# Editing a minibinder against a bacterial diguanylate cyclase

This site on a bacterial diguanylate cyclase poses a problem of mixed chemistry. Backbone groups along its strands need hydrogen-bond partners, nonpolar side chains need covering, and acidic and basic residues lie close by. The starting 63-residue minibinder pairs its C-terminal strand with the target's strands and lays its second helix across a largely hydrophobic surface. All structures and binding effects described here are computed, not measured.

Target sequence: MMSTGIWLAIGCWWRSRGLLRERTRQSDSVGRWGGEEFLVLCPQTGLSQAEIGAERIRDAVGGRDFGLGHRLSLSAGVAELRPDDTPDSLLQRADEALYRAKRSGRDRVCVAP

Starting binder: MSEELRRKGKKEVGEKPIYIKEKGNPFIEVDGELVEATPQQFIEIFMDAFPDKLAILSIRIEQ

Here is the predicted structure of the unmutated complex.
């Protein structure tokens, strides 16, 4: 079972919206669904700049004391929209990059081809 | 709760609004009701508004 501490840490992070806002642009939007998954939408942003943004968020999460007695880590997959994407195909490319980040050791950012 | 979200959480993205609580959960209007958007619906709104240049981050936070 994922501990109550993990749930509280994610909730504290969401309640402390300033962390995300400080590391994302005003035009960016953050969504959370169902589990431990988050999605950030970055308008007018290319792959390289999005990767930098993801690293910034990762650093902030890994460096923050959430009061849990242990640190949290962040893995991210980054994808840039292509002309022939559907919402599903863009999401799938980002999710596949996230999967690679997790399988290669977690606490890192991977970009989709 | 829905009334506060409609008044305070509305964010215009191109032609379609989304409704985001202060904590960042996105909602959309379906048949007059606000429901949490699926990831695909969230992405679709941004693809419609920013068809030329957009990136997304899929994120997992763990112990």
């Amino acid at each position: 079972m994922m501990s109550t501490g993990i749930w509280l840490a994610i909730g504290c992070w969401w309640r402390s919206r300033g962390l995300l806002r400080e590391r994302t642009r005003q035009s960016d939007s953050v969504g959370r669904w169902g589990g431990e998954e988050f999605l950030v939408l970055c308008p007018q942003t290319g792959l390289s700049q999005a990767e930098i943004g993801a690293e910034r968020i990762r650093d902030a999460v890994g460096g923050r004391d959430f009061g849990l007695g242990h640190r949290l880590s962040l893995s991210a997959g980054v994808a840039e929209l292509r002309p022939d994407d559907t919402p599903d195909s863009l999401l799938q490319r980002a999710d596949e990059a996230l999967y690679r980040a997790k399988r290669s050791g977690r606490d890192r950012v991977c970009v989709a081809p | 709760m829905s009334e506060e979200l409609r008044r305070k959480g509305k964010k215009e993205v191109g032609e379609k609004p989304i409704y985001i609580k202060e904590k960042g959960n996105p909602f959309i209007e379906v048949d007059g009701e606000l429901v949490e958007a699926t990831p695909q619906q969230f992405i679709e709104i941004f693809m419609d508004a920013f068809p030329d240049k957009l990136a997304i981050l899929s994120i997992r936070i763990e112990q």

Each mutant is made from, and compared with, the best design so far, called the reference. Edits always refer to the binder, and target residues are identified as such.

## P26F

P26F is predicted to be neutral and is not kept. Pro26, in a loop, rests against target Gly31 and Trp33. Phenylalanine retains only the Gly31 contact, so the larger ring finds no extra surface to cover.

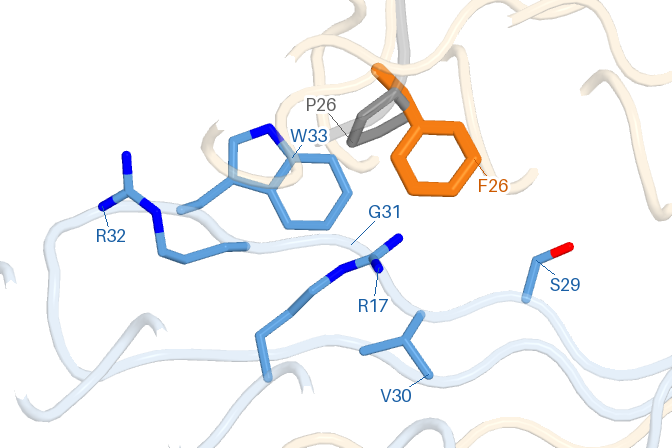
P26F near target Gly31 and Trp33, with the old side chain gray, the new one orange and target residues blue. Throughout, dashed lines are the polar contacts of just the one model drawn; the text counts only contacts that most of the models share.

## I20L

I20L outperforms in silico and becomes the reference. Ile20, in a loop, grazes target Ser29, whereas leucine brushes target Arg17 and Val30. Elsewhere, binder Gln63 gains target Leu72, while binder Phe42 loses target Ser29 and Val30. These small, mixed changes do not explain the gain.

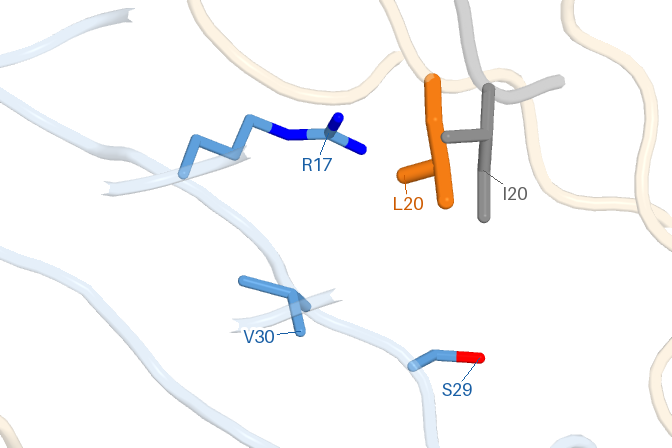
I20L near target Arg17, Ser29 and Val30.

## F42Y+P51M+E62L

F42Y+P51M+E62L is predicted to bind worse and is dropped. In the helix, Tyr42 keeps the phenylalanine's contacts and adds hydrogen bonds to target Ser29 and the backbone of Val30 and Gly31. Met51, like the proline, only skims target Leu81. Leu62 gives up the salt bridge to target Arg106. That loss, or the cost of desolvating a hydroxyl, may outweigh the new bonds.

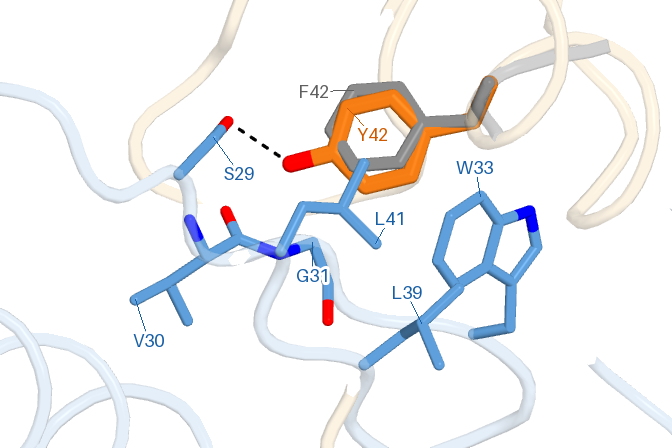
F42Y with target Ser29, Val30, Gly31, Trp33, Leu39 and Leu41.

## S58T

With S58T, predicted binding is unchanged, and serine stays. Both residues pair with the backbone of target Gly77 and touch target Ala94 and Leu98. Threonine trades a hydrogen bond to target Asp95 for one to the Ala94 backbone, apparently an even exchange.

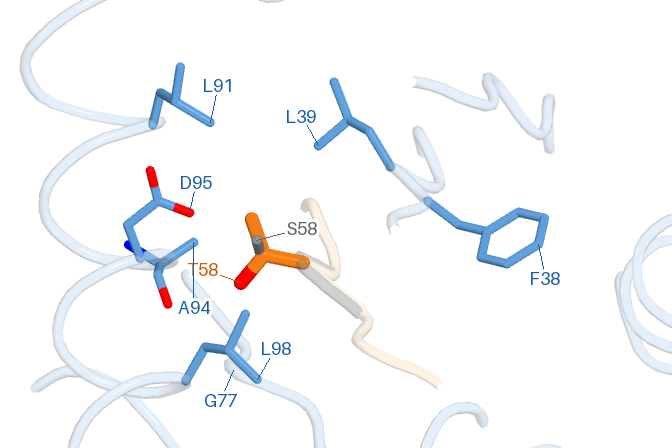
S58T beside target Gly77, Ala94, Asp95 and Leu98.

## L20I+K23E+L57F

L20I+K23E+L57F is predicted to be neutral, so the reference stands. Position 20 remains peripheral, and Glu23 replaces the lysine's contact with target Trp14 by a backbone hydrogen bond to target Trp13. In the strand, Phe57 keeps target Val40, Ala54 and Val78, loses Ala50, and reaches the target's Cys42 and Ile57. An aromatic ring fits, although gains and losses among the edits could cancel.

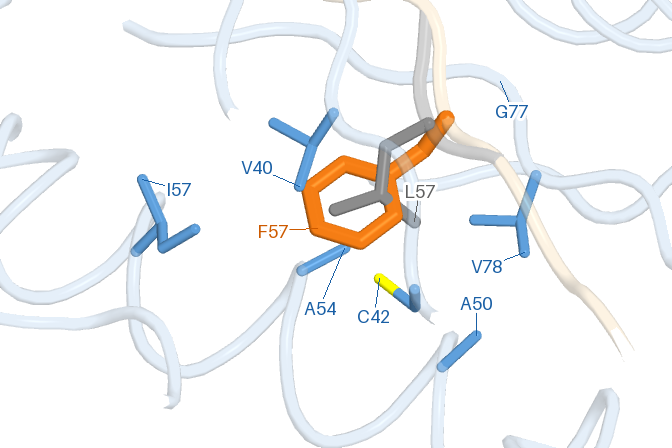
L57F among target Val40, Cys42, Ala50, Ala54, Ile57 and Val78.

## E22F+F46I+A55K

Predicted affinity is far lower for E22F+F46I+A55K, which is discarded. Phe22 loses the glutamate's faint contacts with target Trp14 and Arg17. Ile46 holds target Leu41 but no longer reaches Ser29 or Pro43. Lys55 extends beyond the alanine's partner, target Thr45, to Gly46, Leu47, Ala50 and Glu80. Thinner helix packing or a crowded lysine could be responsible, but the edits cannot be separated.

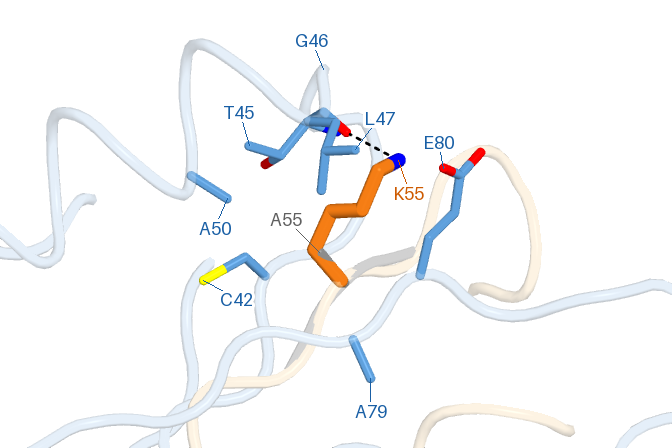
A55K near target Thr45, Gly46, Leu47, Ala50 and Glu80.

## R60S

R60S leaves predicted binding unchanged and is not adopted. Arg60 lies against target Glu36, Glu37 and Leu98, close to the positive charge of target Lys102. Serine leaves the glutamates but hydrogen-bonds to Lys102 and keeps the backbone pairing with target Ser75. Relief of repulsion may offset the lost contacts.

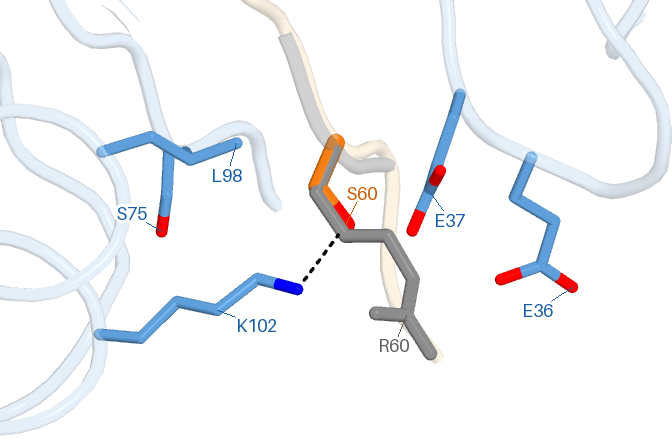
R60S with target Glu36, Glu37, Ser75, Leu98 and Lys102.

## K53H+S58W+E62T

K53H+S58W+E62T performs about the same in silico and is set aside. His53 adds hydrogen bonds to the backbone of target Thr45 and Gly46. Trp58 keeps the serine's partners and spreads onto target Glu37, Phe38, Leu39 and Leu91. Thr62 replaces the salt bridge to target Arg106 with a hydrogen bond. Additional contacts need not raise predicted affinity.

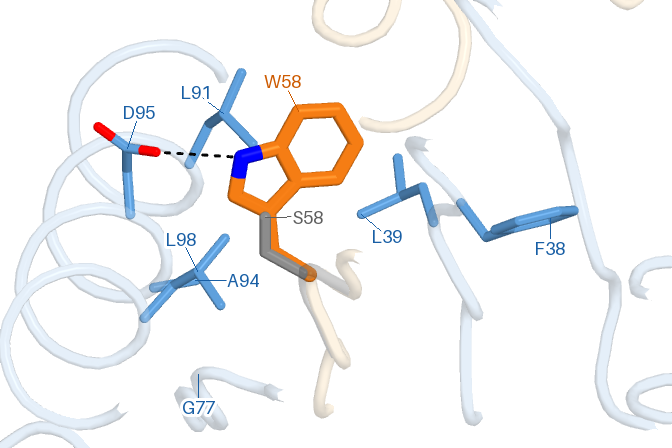
S58W among target Phe38, Leu39, Leu91, Ala94, Asp95 and Leu98.

## R6K+F42I+L57E

R6K+F42I+L57E is predicted to be beneficial, and all three edits enter the reference. Neither residue at position 6, in the first helix, engages the target steadily. Ile42 keeps target Trp33 and Leu41 but loses Gly31. Glu57 preserves the backbone pairing with target Val40 and exchanges target Ala50 for Cys42, while binder Ile56 gains target Leu91. A carboxylate among nonpolar residues is usually costly, so the contacts offer no clear explanation, and no single edit can take the credit.

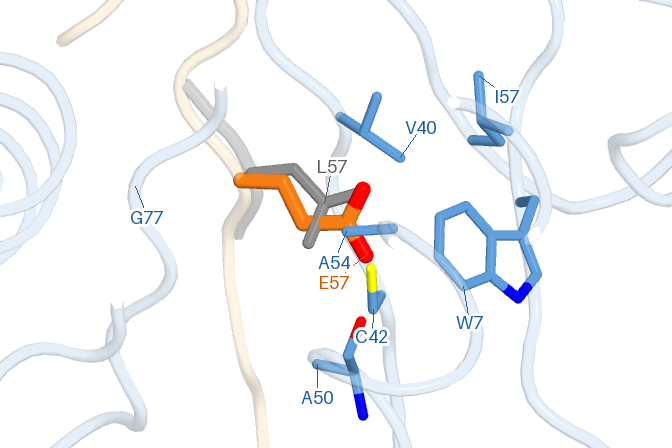
L57E beside target Val40, Cys42, Ala50 and Ala54.

## F50E

F50E is predicted to be deleterious, and phenylalanine stays. Phe50, in the loop after the second helix, covers target Pro43 and Gln44, while glutamate makes no lasting contact. Aromatic rings stack well against proline, and a carboxylate prefers water, so lost packing is the likely cause.

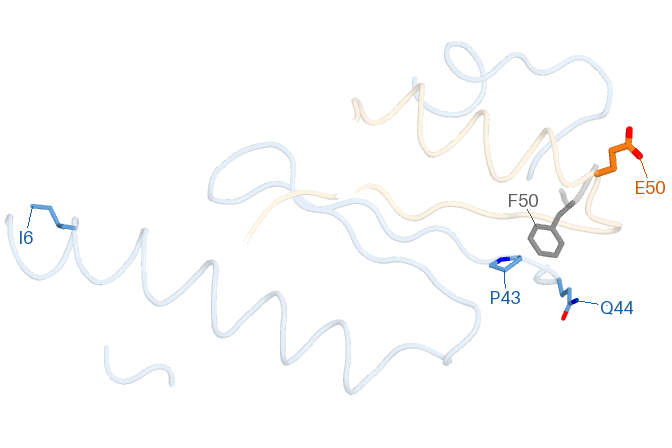
F50E near target Pro43 and Gln44.

## E22S+P26G+F46Y

E22S+P26G+F46Y underperforms in silico and is rejected. Position 22 stays clear of the target, and Gly26 only brushes target Trp33, which the proline covered. Tyr46 keeps target Leu41 and Pro43 and adds a hydrogen bond to target Ser29. The binder also shifts on the target, perhaps because glycine loosens the loop or the hydroxyl needs room.

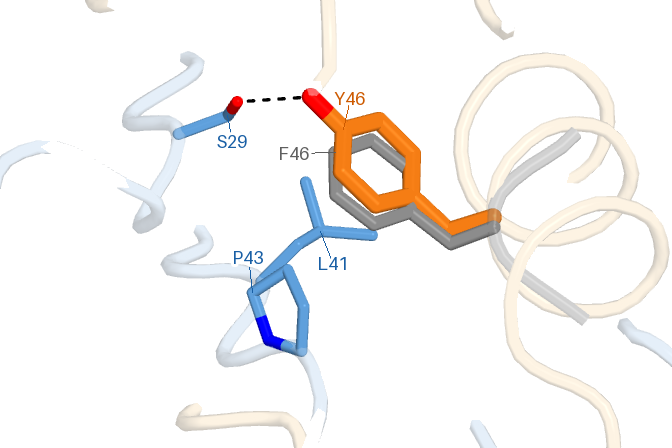
F46Y with target Ser29, Leu41 and Pro43.

## R60S

On the current reference, R60S is predicted to be neutral and is not kept. Here Arg60 forms salt bridges with target Glu36 and Glu37. Serine forfeits both while hydrogen-bonding to target Lys102, which suggests that the bridges give little net benefit.

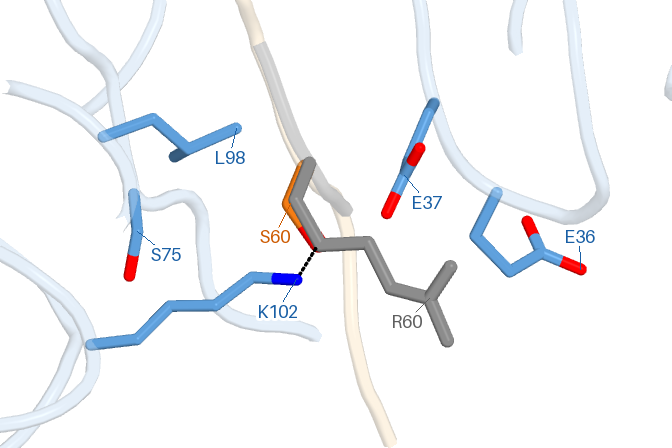
R60S near target Glu36, Glu37 and Lys102.

## Q40E

Predicted affinity is unchanged by Q40E, so glutamine remains. Gln40, in the helix, hydrogen-bonds to target Asp88 and touches target Leu91. Glutamate stays against both but replaces the bond with a like-charge approach, which solvent may screen.

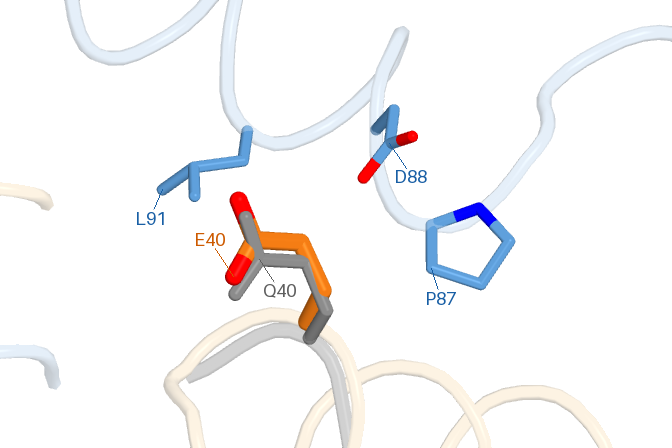
Q40E beside target Asp88 and Leu91.

## S58T

S58T on this reference is predicted to bind about as well and is not adopted. Threonine again gives up the hydrogen bond to target Asp95, now bonding to the backbone of target Gly77 and Ala94. The hydroxyl seems to have interchangeable partners.

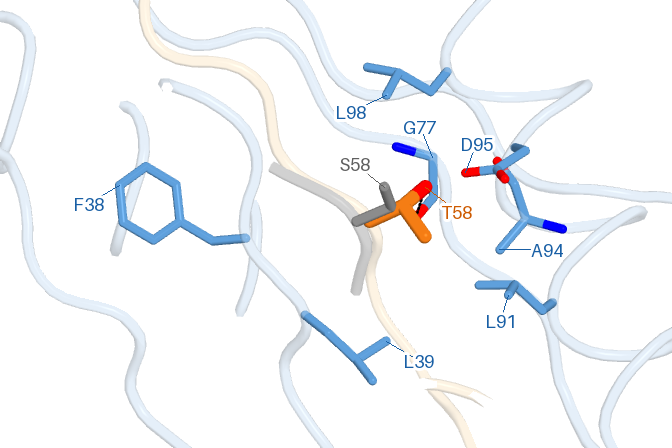
S58T with target Gly77, Ala94 and Asp95.

## I43Y+I59E+E62D

For I43Y+I59E+E62D, predicted binding is sharply reduced, and the mutant is discarded. No reliable placement emerges, so its contacts are unknown. In the reference, Ile43 nestles against target Leu39, Pro87 and Leu91, Ile59 against target Phe38 and Leu74, and Glu62 pairs with target Arg106. Extra bulk at the first site or a buried charge at the second could be disruptive, and the shorter aspartate might miss the arginine.

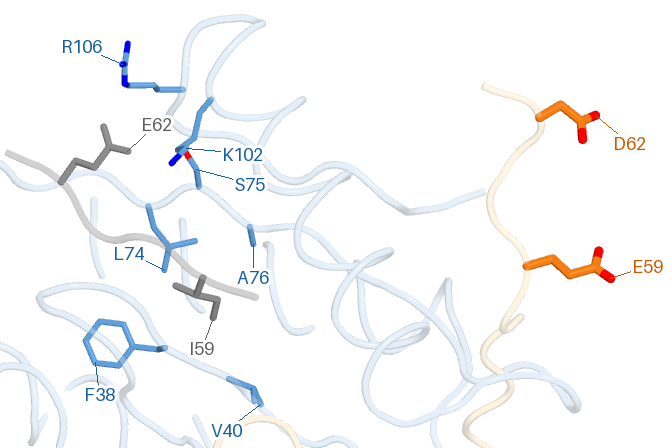
I59E+E62D laid onto the earlier design's pose, near target Phe38, Leu74 and Arg106.

## R60W

R60W is predicted to be neutral, and arginine stays. Tryptophan lies across target Glu36, Glu37, Leu98 and Lys102 without the arginine's salt bridges. Like serine, it keeps the backbone pairing with target Ser75, which may matter more than the side chain.

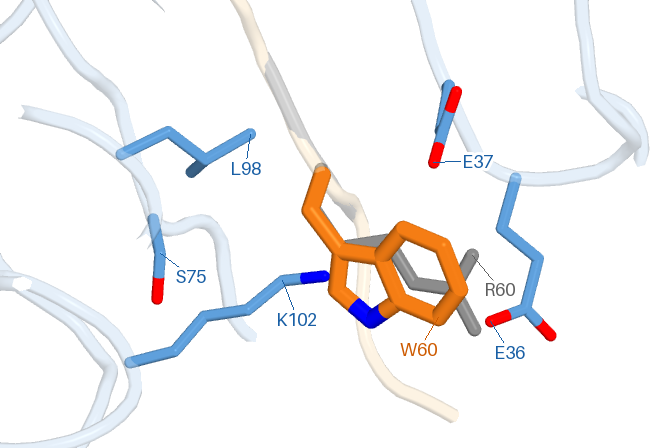
R60W among target Glu36, Glu37, Ser75, Leu98 and Lys102.

## E22Q+T38E+L54I

E22Q+T38E+L54I is predicted to bind worse and is dropped. Gln22 gains fleeting contacts around target Trp14 and Arg17. Glu38 grazes target Trp33 as the threonine did, and Ile54 keeps the leucine's backbone and side-chain contacts with target Leu81. The contacts do not account for the decline.

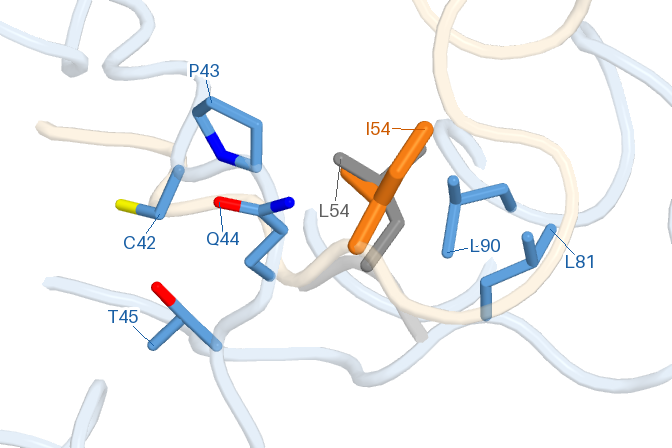
L54I near target Pro43, Leu81 and Leu90.

## K21D+N25R+R60S

K21D+N25R+R60S leaves predicted binding unchanged, and the reference stands. Position 21 has no stable target partner with either charge. Arg25 skims target Arg32 and loses the asparagine's light touch on target Trp33. Ser60 again trades its salt bridges for a hydrogen bond to target Lys102.

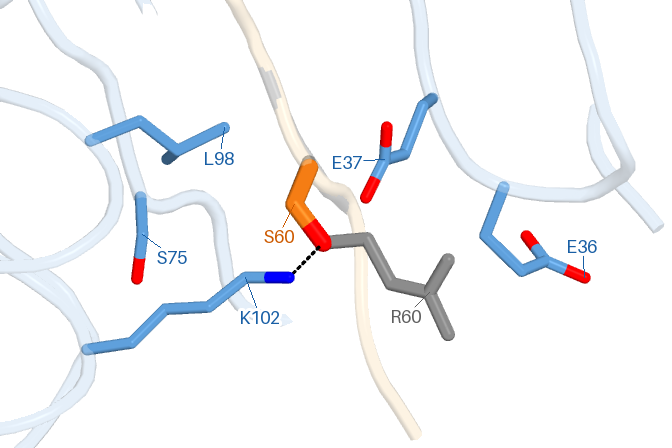
R60S beside target Glu36, Glu37, Leu98 and Lys102.

## What this target wants from a binder

The best design overall carries R6K+I20L+F42I+L57E. It is predicted to bind better than the start, with a confidently modelled interface.

Final binder: MSEELKRKGKKEVGEKPIYLKEKGNPFIEVDGELVEATPQQIIEIFMDAFPDKLAIESIRIEQ

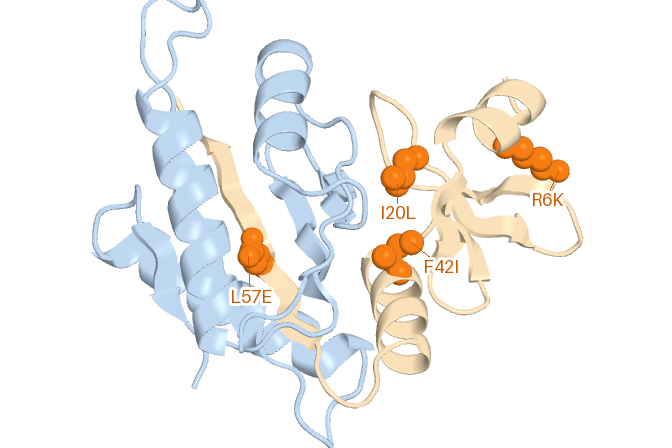
The final complex, with the target pale blue, the binder pale orange and side chains that differ from the start as orange spheres.

The predictions favor a strand spanning binder positions 54 to 62 that pairs with target backbone on both sides. Its nonpolar Leu54, Ile56, Ile59 and Ile61 cover target residues including Leu81, Leu39, Phe38 and Leu74. On the second helix, Ile42, Ile43, Phe46 and Met47 cover target Trp33, Leu41, Pro43 and Pro87. Most of this picture rests on modelled contacts and combined edits. The clearest single-edit evidence favors phenylalanine over glutamate at 50, and leucine over isoleucine at 20.

Other binder positions appear permissive. Position 60 accepts arginine, serine or tryptophan, 58 accepts serine or threonine, and 40 accepts glutamine or glutamate. Position 57 accommodates leucine, phenylalanine or glutamate in the combinations tried. At 62, a polar group that reaches target Arg106 seems the safer choice.

The predictions argue against an acid at 50. More tentatively, because these edits never appear alone, they discourage an acid at 59, lysine at 55, tyrosine at 42 or 43, and replacing Phe46 or Glu22. Extra hydrogen bonds or a larger side chain do not by themselves ensure better predicted binding.